The target is a HEAT repeat-containing protein from Bacteroidales.

Target sequence: MAITSERLRQTFSEGGSQEIYKEVKAAGDFLGFARRYVFDVDYRVARSALWGLTKAMNEELSELQVILNELIDQAMQTENSSVRRLTLNIIERLKMDEDNLRTDFLDFCFEHMVSIEEFPGTQTLCMKLAYRMCTFYPELMDELKRTLEAMEIDYYKPAVKCLRKRILSGQYR

Starting antibody Fv, numbered sequentially along each chain: VH: QVQLVQSGAEVKKPGASVKVSCKAFGYTLIFFDMHWVRQAPGQGLEWVGWINHHNGSTNYAQKFQGRVTMTRDTSISTAYMELSRLRSDDTAVYYCARASWLDKSLDIWGQGTMVTVSS VL: DIQMTQSPSSVSASVGDRVTIACRASESVSNRLNWYQQRPGKAPQLLIYAASILESGVPSRFSGSGSGTDFTLTINSLQPEDFATYYCQQSYSAPFTFGGGTKLEIK

The predicted pose of the binder on its target:
């Protein structure tokens, strides 16, 4: 009935993730849910909690703004690829201010957006996040474009190449 | 415009120390790693080391380990290289250079600081 | 440490000539190979990064190629202002070592 770590651990489907979201919405406490489960040491609990939160509207996710730094820390530190991607997905839907710019996260995004060992979904999220952080400083935007131009495009999947092209052409916002 | 401006020439005796400054204009110092490169008269370029932009950690070429210290003062947009226990073969022009983010190419160079070590 | 070997150590050429300078790394540096031009009495300037990408403002007569251990810098249609010393540098692994340089003299 109630959301618990055991229920989250056993949730493996799109339908299950949608049910988790509906129950969090009914309870009306996205921040409390996130604080309780998103950072669980059991990656299966964290993954299911994050997956449910990806179903939320941007207005509902805005409650998570106060834990942005913890989400960033998790994205950089986790060894689980699904937890990383889902965490980055949530971060991408939050605000990032010039005052809160983290150069360690910017380094992380630059590194992971070009890494051929990284999954395409994570590469595109890192590229979007790097772009956003670089909009605050012309010299960082120049570095982003320099980095994107230097990519050996034959190593990357279509989604990565498409986003790269849109940024370089000025068509990405 | 983006530029690096270094402190003036220095003449030192063997055993002394020198501290060279490198002031950044037109960009935010802590966003880019700073490298130091030297060139003895009539010789090639020699990498001395770097200081990491976000955490201030350093990496020095083995031959300078224990004699060189690289620091920065972000409040005045200035990087420093201090070389101690100077000897005559430390006579060189010392350059600071900004490294690009991922490829680590040195895209902006200071004008150089001549350090002469003579008895 | 990765050793960088440039050849030739010097070259004389005429305006309009094509000049090629080689750089070899003692182990693979992927595409992390940079080229610098140093005019007499001046600081070095970046010409090419990532083996083949021209720095902004560098004339198109300059080109770079190679990957792994073997790299070349080519100057097509040599101009008088190209009189300088050229250095390669690997930026793959610290220490970020330079080649010994190639002095280009205009006949």
């Amino acid at each position: 009935m109630a959301i618990t770590s055991e229920r989250l651990r056993q949730t493996f489907s799109e339908g299950g993730s949608q049910e988790i979201y509906k129950e969090v919405k009914a309870a009306g406490d996205f921040l409390g849910f996130a604080r309780r489960y998103v950072f669980d040491v059991d990656y299966r609990v964290a993954r299911s909690a994050l997956w449910g939160l990806t179903k939320a509207m941007n207005e509902e996710l805005s409650e998570l703004q106060v834990i942005l730094n913890e989400l960033i820390d998790q994205a950089m530190q986790t060894e689980n690829s699904s937890v990383r991607r889902l965490t980055l997905n949530i971060i991408e839907r939050l605000k990032m201010d010039e005052d809160n710019l983290r150069t360690d996260f910017l380094d992380f995004c630059f590194e992971h957006m070009v890494s051929i060992e990284e999954f395409p979904g994570t590469q595109t999220l890192c590229m979007k996040l790097a772009y956003r952080m670089c909009t605050f400083y012309p010299e960082l935007m120049d570095e982003l474009k320099r980095t994107l131009e230097a990519m050996e495009i034959d190593y990357y999947k279509p989604a990565v190449k498409c986003l790269r092209k849109r940024i370089l052409s000025g068509q990405y916002r | 415009q983006v530029q690096l401006v270094q402190s003036g020439a220095e003449v030192k005796k063997p055993g002394a120390s020198v501290k060279v400054s490198c002031k950044a204009f037109g960009y935010t110092l802590i966003f880019f790693d700073m490298h130091w490169v030297r060139q003895a008269p009539g010789q090639g370029l020699e990498w001395v080391g770097w200081i990491n932009h976000h955490n201030g950690s350093t990496n020095y070429a083995q031959k300078f380990q224990g004699r060189v210290t690289m620091t920065r003062d972000t409040s005045i947009s200035t990087a420093y290289m201090e070389l101690s226990r100077l000897r005559s073969d430390d006579t060189a022009v010392y350059y600071c250079a900004r490294a690009s983010w991922l490829d680590k190419s040195l895209d902006i160079w200071g004008q150089g600081t001549m350090v002469t070590v003579s008895s | 440490d990765i050793q960088m070997t440039q050849s030739p150590s010097s070259v004389s050429a005429s305006v309009g000539d094509r000049v090629t300078i080689a750089c070899r790394a003692s182990e693979s540096v992927s595409n992390r190979l940079n080229w610098y031009q140093q005019r007499p009495g001046k600081a070095p300037q970046l010409l090419i990064y990532a083996a083949s990408i021209l720095e902004s403002g560098v004339p198109s007569r300059f080109s770079g190629s190679g990957s792994g251990t073997d790299f070349t810098l080519t100057i097509n249609s040599l101009q008088p202002e190209d009189f300088a010393t050229y250095y390669c540098q690997q930026s793959y692994s610290a220490p970020f070592t330079f080649g010994g340089g190639t002095k280009l003299e205009i006949k």

All structures and binding outcomes described here are computational predictions, and none comes from an experiment.

## Round 1

Heavy-chain F32S + light-chain N31M replaces a phenylalanine lying against target E139 and E143, and an asparagine with no steady target contact. The modelled interface deteriorates sharply. The variant cannot be placed reliably on the target; loss of the ring's packing is a plausible cause, though the two mutations are not separated.

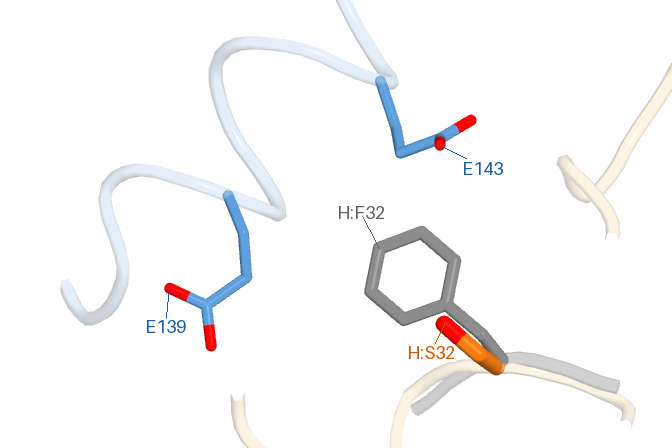
Heavy-chain F32S near target E139 and E143, with the old side chain gray, the new one orange and target residues blue. In every panel, a dashed line is a polar contact in that particular model; the text goes by what most predictions agree on, which may be fewer bonds.

## Round 2

Heavy-chain F32K + H53K changes the same phenylalanine and a histidine that grazes target T103 and D107. The modelled interface holds about level, and the starting design remains the running best. Heavy-chain K32 packs against target E143 and forms a salt bridge with it, while heavy-chain K53 pairs with target D107. These complementary charges may offset the packing lost at target E139.

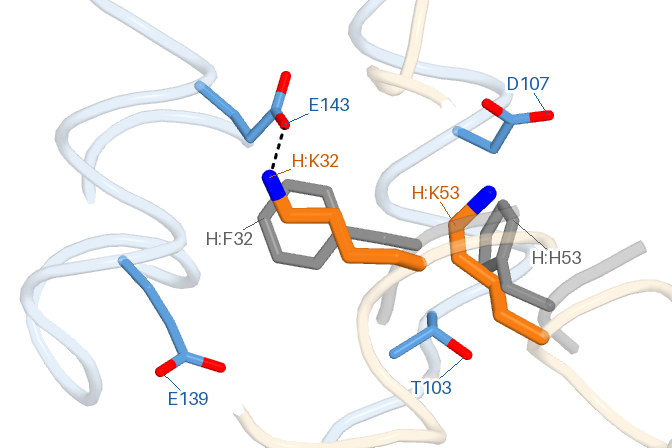
Heavy-chain F32K + H53K with target T103, D107, E139 and E143.

## Round 3

Heavy-chain L102Y + light-chain Y49P alters a leucine touching target F110, V114 and T147, and a framework tyrosine resting on target R146. The pair makes the modelled interface deteriorate. No dependable pose emerges, so contacts cannot say whether the bulkier ring or the backbone-restricting proline is responsible.

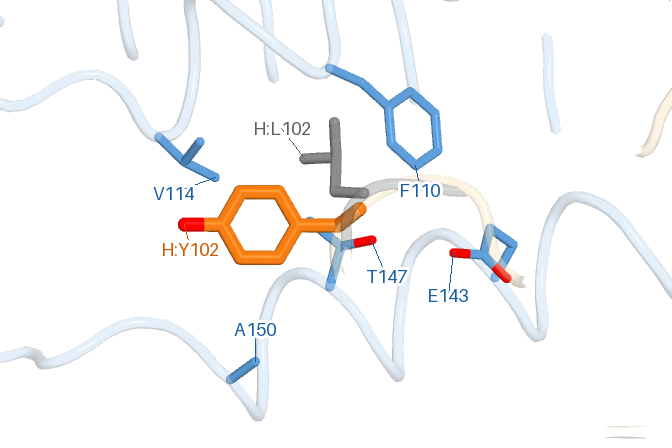
Heavy-chain L102Y among target F110, V114, E143, T147 and A150.

## Round 4

Heavy-chain F32N, alone, exchanges the ring against target E139 and E143 for a small amide. A large deterioration of the modelled interface follows. The binding orientation becomes uncertain, probably because asparagine is too short to cover the glutamate side chains as phenylalanine does.

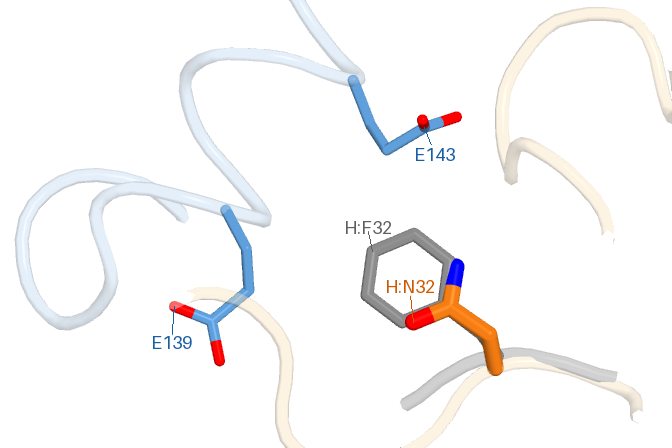
Heavy-chain F32N, laid onto the earlier design's pose, beside target E139 and E143.

## Round 5

In heavy-chain H54N + D103Y, the outgoing histidine touches target T103 and D104 and hydrogen-bonds to target D107; the outgoing aspartate forms a salt bridge with target R146. The modelled interface improves greatly, and this variant becomes the running best.

Heavy-chain N54 keeps the histidine's contacts and adds hydrogen bonds to target T103 and the backbone of target D104. Heavy-chain Y103 lies against target T147 and A150. Target R146 loses its hydrogen bond to heavy-chain S105 and now pairs with heavy-chain D107. Both richer hydrogen bonding and added packing may contribute.

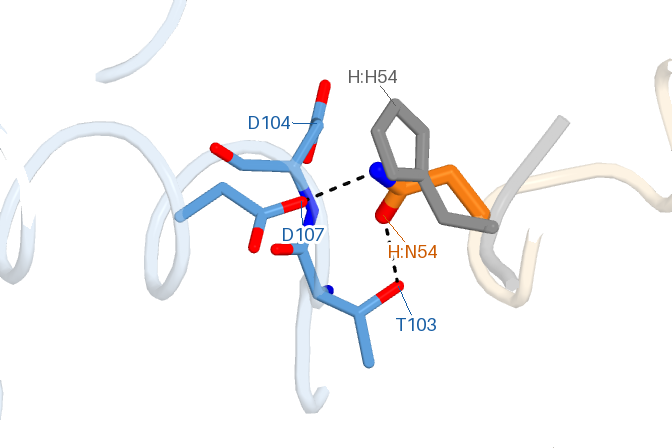
Heavy-chain H54N with target T103, D104 and D107.

## Round 6

Heavy-chain F32N + W101Y changes the ring on target E139 and E143 together with a CDR-H3 tryptophan that contacts target T103, L106, D107, F110, L140 and E143. Relative to the running best, the modelled interface deteriorates severely. Heavy-chain N32 and Y101 hydrogen-bond to target E143 and D107, respectively, but the tyrosine misses target T103 and L140. The new polar bonds seem a poor exchange for broad aromatic packing.

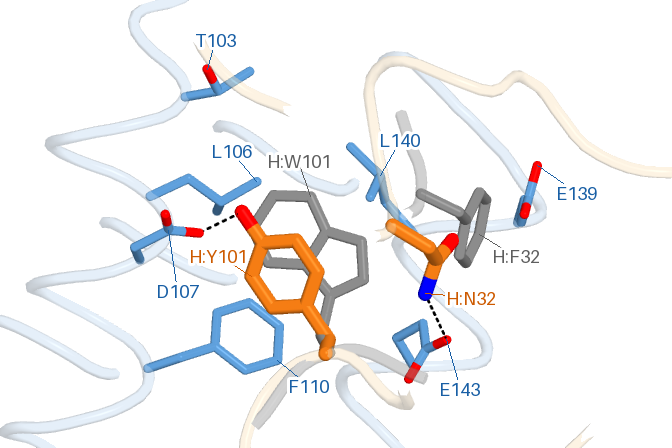
Heavy-chain F32N + W101Y amid target T103, L106, D107, F110, E139, L140 and E143.

## Round 7

Light-chain R32Q + I53V neutralizes an arginine paired with target E111 and shortens an isoleucine touching target A150. The modelled interface deteriorates. The valine still reaches target A150, whereas the glutamine finds no lasting partner, making the lost salt bridge the likelier, though unisolated, cause.

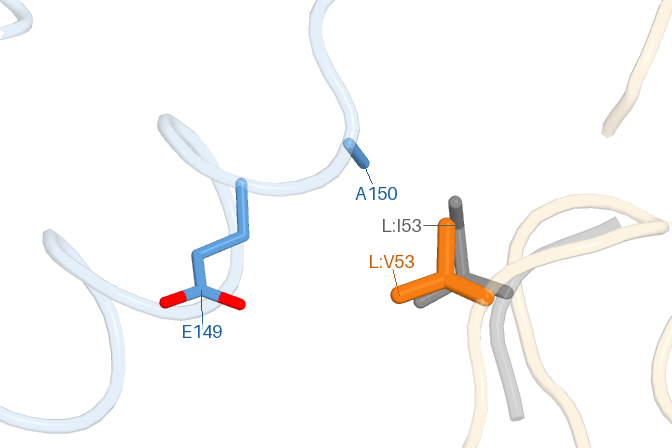
Light-chain I53V beside target E149 and A150.

## Round 8

Heavy-chain W101Y + Y103D replaces the tryptophan spanning target residues from T103 to E143 and the tyrosine on target T147 and A150. Here the modelled interface deteriorates markedly. The aspartate regains its salt bridge to target R146, but heavy-chain Y101 again falls short of target T103 and L140. Salt bridges from heavy-chain D107 and light-chain R32 also disappear. Reduced packing at both mutated positions probably contributes.

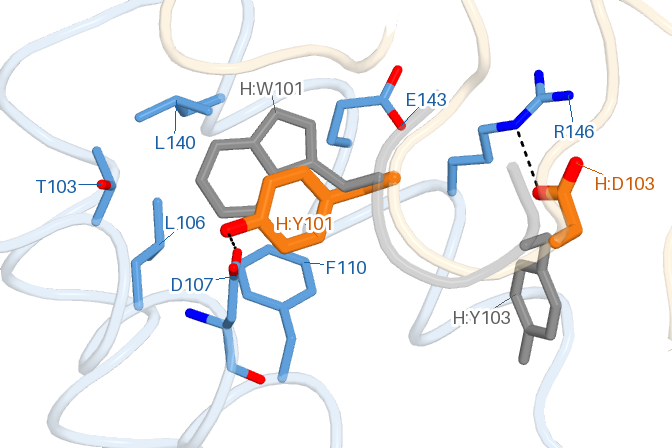
Heavy-chain W101Y + Y103D with target residues including T103, F110, L140 and R146.

## Round 9

Heavy-chain F31L substitutes leucine for a CDR-H1 ring touching target L101, Y137, E139 and L140. The modelled interface improves, and the mutation joins the running best. Leucine keeps these contacts except target L101. A smaller hydrophobic side chain may fit more comfortably, although the contacts alone do not explain the gain.

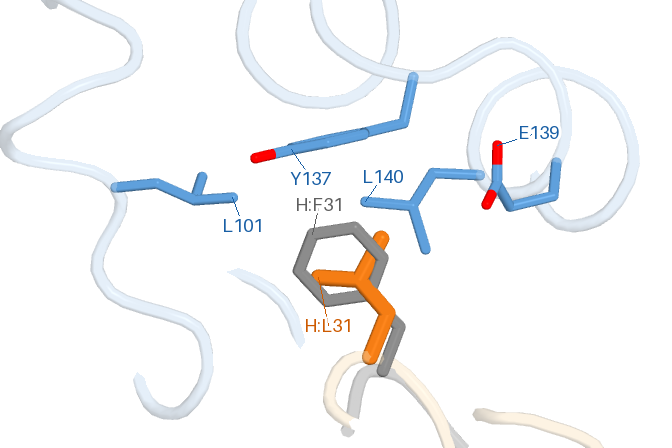
Heavy-chain F31L with target L101, Y137, E139 and L140.

## Round 10

Light-chain I53T puts threonine in place of the isoleucine on target A150. The modelled interface is essentially unchanged, so the running best keeps isoleucine. Threonine preserves the contact, and light-chain Y49 gains a hydrogen bond to the backbone of target R146. A smaller branched residue apparently suffices here.

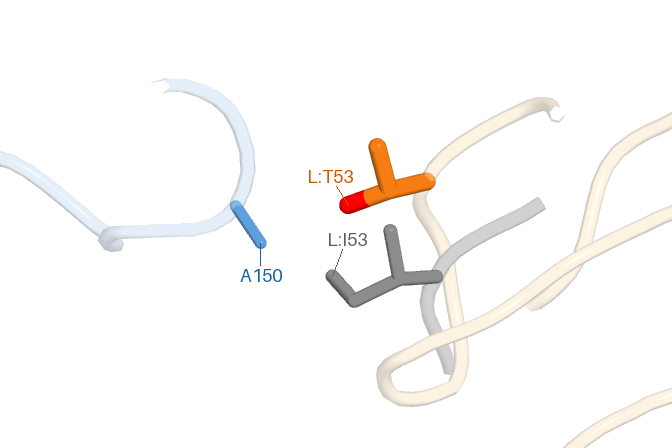
Light-chain I53T next to target A150.

## Round 11

Heavy-chain Y103W + light-chain R32H changes a tyrosine that lacks a steady contact in the current running best, and the arginine paired with target E111. The result is a deterioration of the modelled interface. Tryptophan reaches target A150, but histidine does not engage the target. As in round 7, the broken salt bridge is a suspect, without having been tested alone.

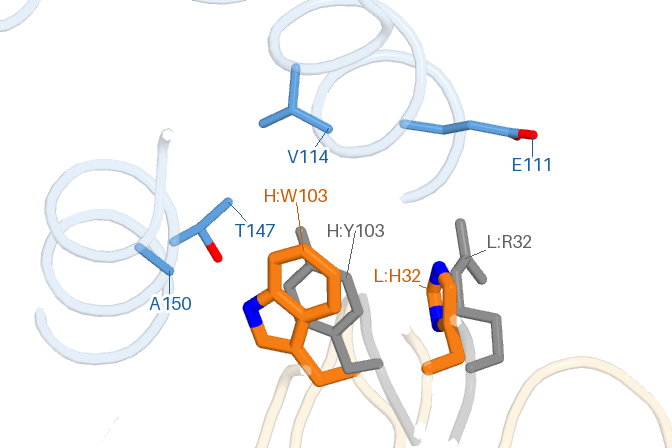
Heavy-chain Y103W + light-chain R32H with target E111, V114, T147 and A150.

## Round 12

Heavy-chain F32N removes the ring on target E139 and E143, this time with heavy-chain L31 as its neighbour. The modelled interface deteriorates steeply. Once more no reliable pose is found, suggesting that the need for a long or bulky side chain persists in this background.

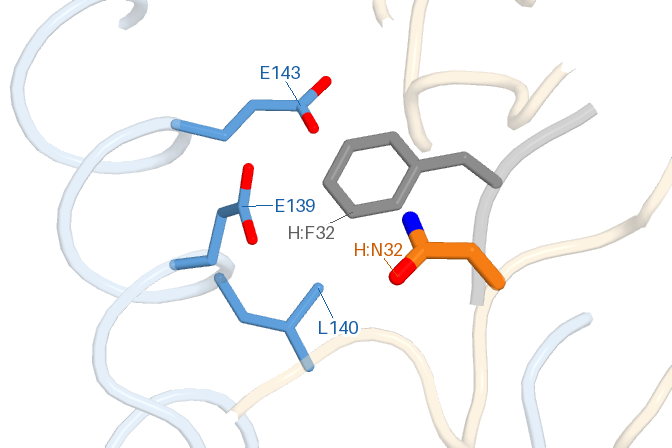
Heavy-chain F32N near target E139, L140 and E143.

## Round 13

Heavy-chain L102S introduces a small hydroxyl-bearing residue where leucine meets target F110, E111 and V114. The modelled interface fares about the same, and leucine is retained. Serine instead contacts target R146 and T147, hydrogen-bonding to the latter. Heavy-chain S100 gains hydrogen bonds to target E143 and R146, and heavy-chain Y103 covers target V114, while heavy-chain N54 loses part of its network. The gains and losses appear to cancel.

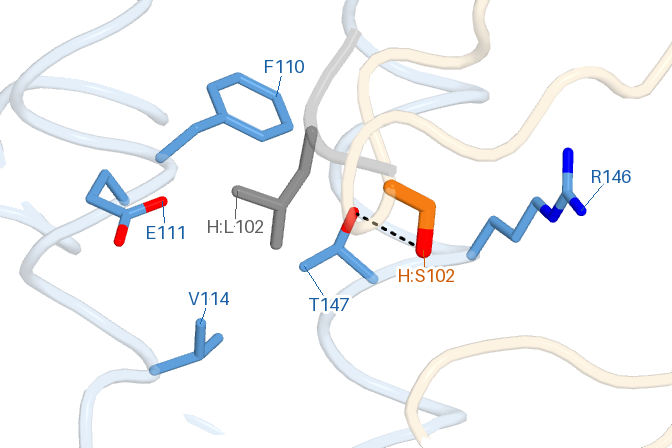
Heavy-chain L102S with target F110, E111, V114, R146 and T147.

## Round 14

Light-chain Y49D replaces the framework tyrosine, now only brushing target R146 and A150, with an acid. The modelled interface deteriorates greatly. The aspartate forms a salt bridge with target R146, so the contacts do not account for the result. It may crowd negative charge around an arginine already paired with light-chain E55 and heavy-chain D107, or the ring may support nearby loops.

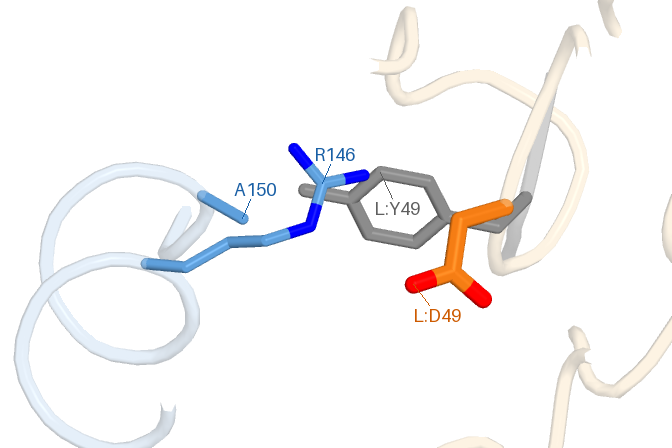
Light-chain Y49D beside target R146 and A150.

## Round 15

Heavy-chain S105A + D107T changes a serine that skims target R146 and an aspartate that pairs with that arginine but sits near the like-charged target E143. The modelled interface improves, and both mutations enter the running best. Alanine makes no steady contact, threonine only grazes target R146, and heavy-chain Y27 returns to target E139. Relief of charge repulsion may outweigh the lost salt bridge, though neither mutation is tested separately.

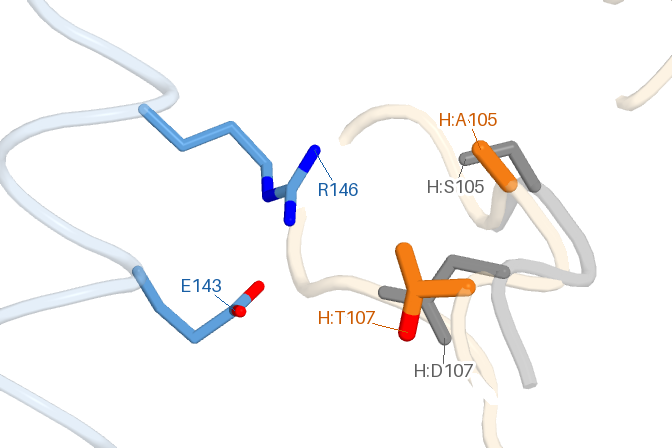
Heavy-chain S105A + D107T with target E143 and R146.

## Overall best design

The best design carries heavy-chain F31L + H54N + D103Y + S105A + D107T and an unchanged light chain. Its modelled interface is confidently predicted and greatly improved over the start.

Final sequence: VH: QVQLVQSGAEVKKPGASVKVSCKAFGYTLILFDMHWVRQAPGQGLEWVGWINHNNGSTNYAQKFQGRVTMTRDTSISTAYMELSRLRSDDTAVYYCARASWLYKALTIWGQGTMVTVSS VL: DIQMTQSPSSVSASVGDRVTIACRASESVSNRLNWYQQRPGKAPQLLIYAASILESGVPSRFSGSGSGTDFTLTINSLQPEDFATYYCQQSYSAPFTFGGGTKLEIK

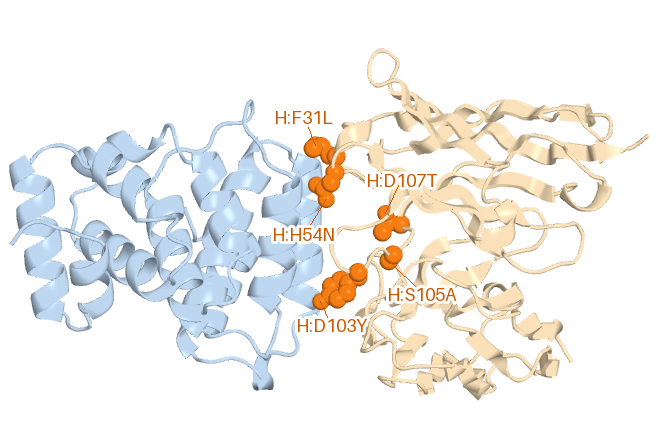
The whole final complex, with the target pale blue, the binder pale orange and side chains that differ from the start as orange spheres.

## What the target wants from a binder

The predictions favor hydrophobic packing across the target's acidic helices. Heavy-chain W101 supplies a broad ring between target L106, F110, L140 and E143, and heavy-chain F32 covers target E139 and E143. Leucine is preferred to phenylalanine at heavy-chain 31, against target Y137 and L140. Heavy-chain N54, hydrogen-bonding to target T103, D104 and D107, is favored jointly with heavy-chain Y103 near target T147 and A150.

Charge appears to help selectively. The best model pairs light-chain E55 with target R146, keeps light-chain Y49 against that arginine, and leaves heavy-chain 107 neutral near target E143. Light-chain R32, which can reach target E111, seems worth retaining. Heavy-chain 102 tolerates serine, and light-chain 53 threonine.

The predictions disfavor short polar residues at heavy-chain 32, aspartate at light-chain 49, and both combinations that shrink heavy-chain W101 to tyrosine. In these models, an added salt bridge or hydrogen bond does not reliably repay the loss of an aromatic side chain.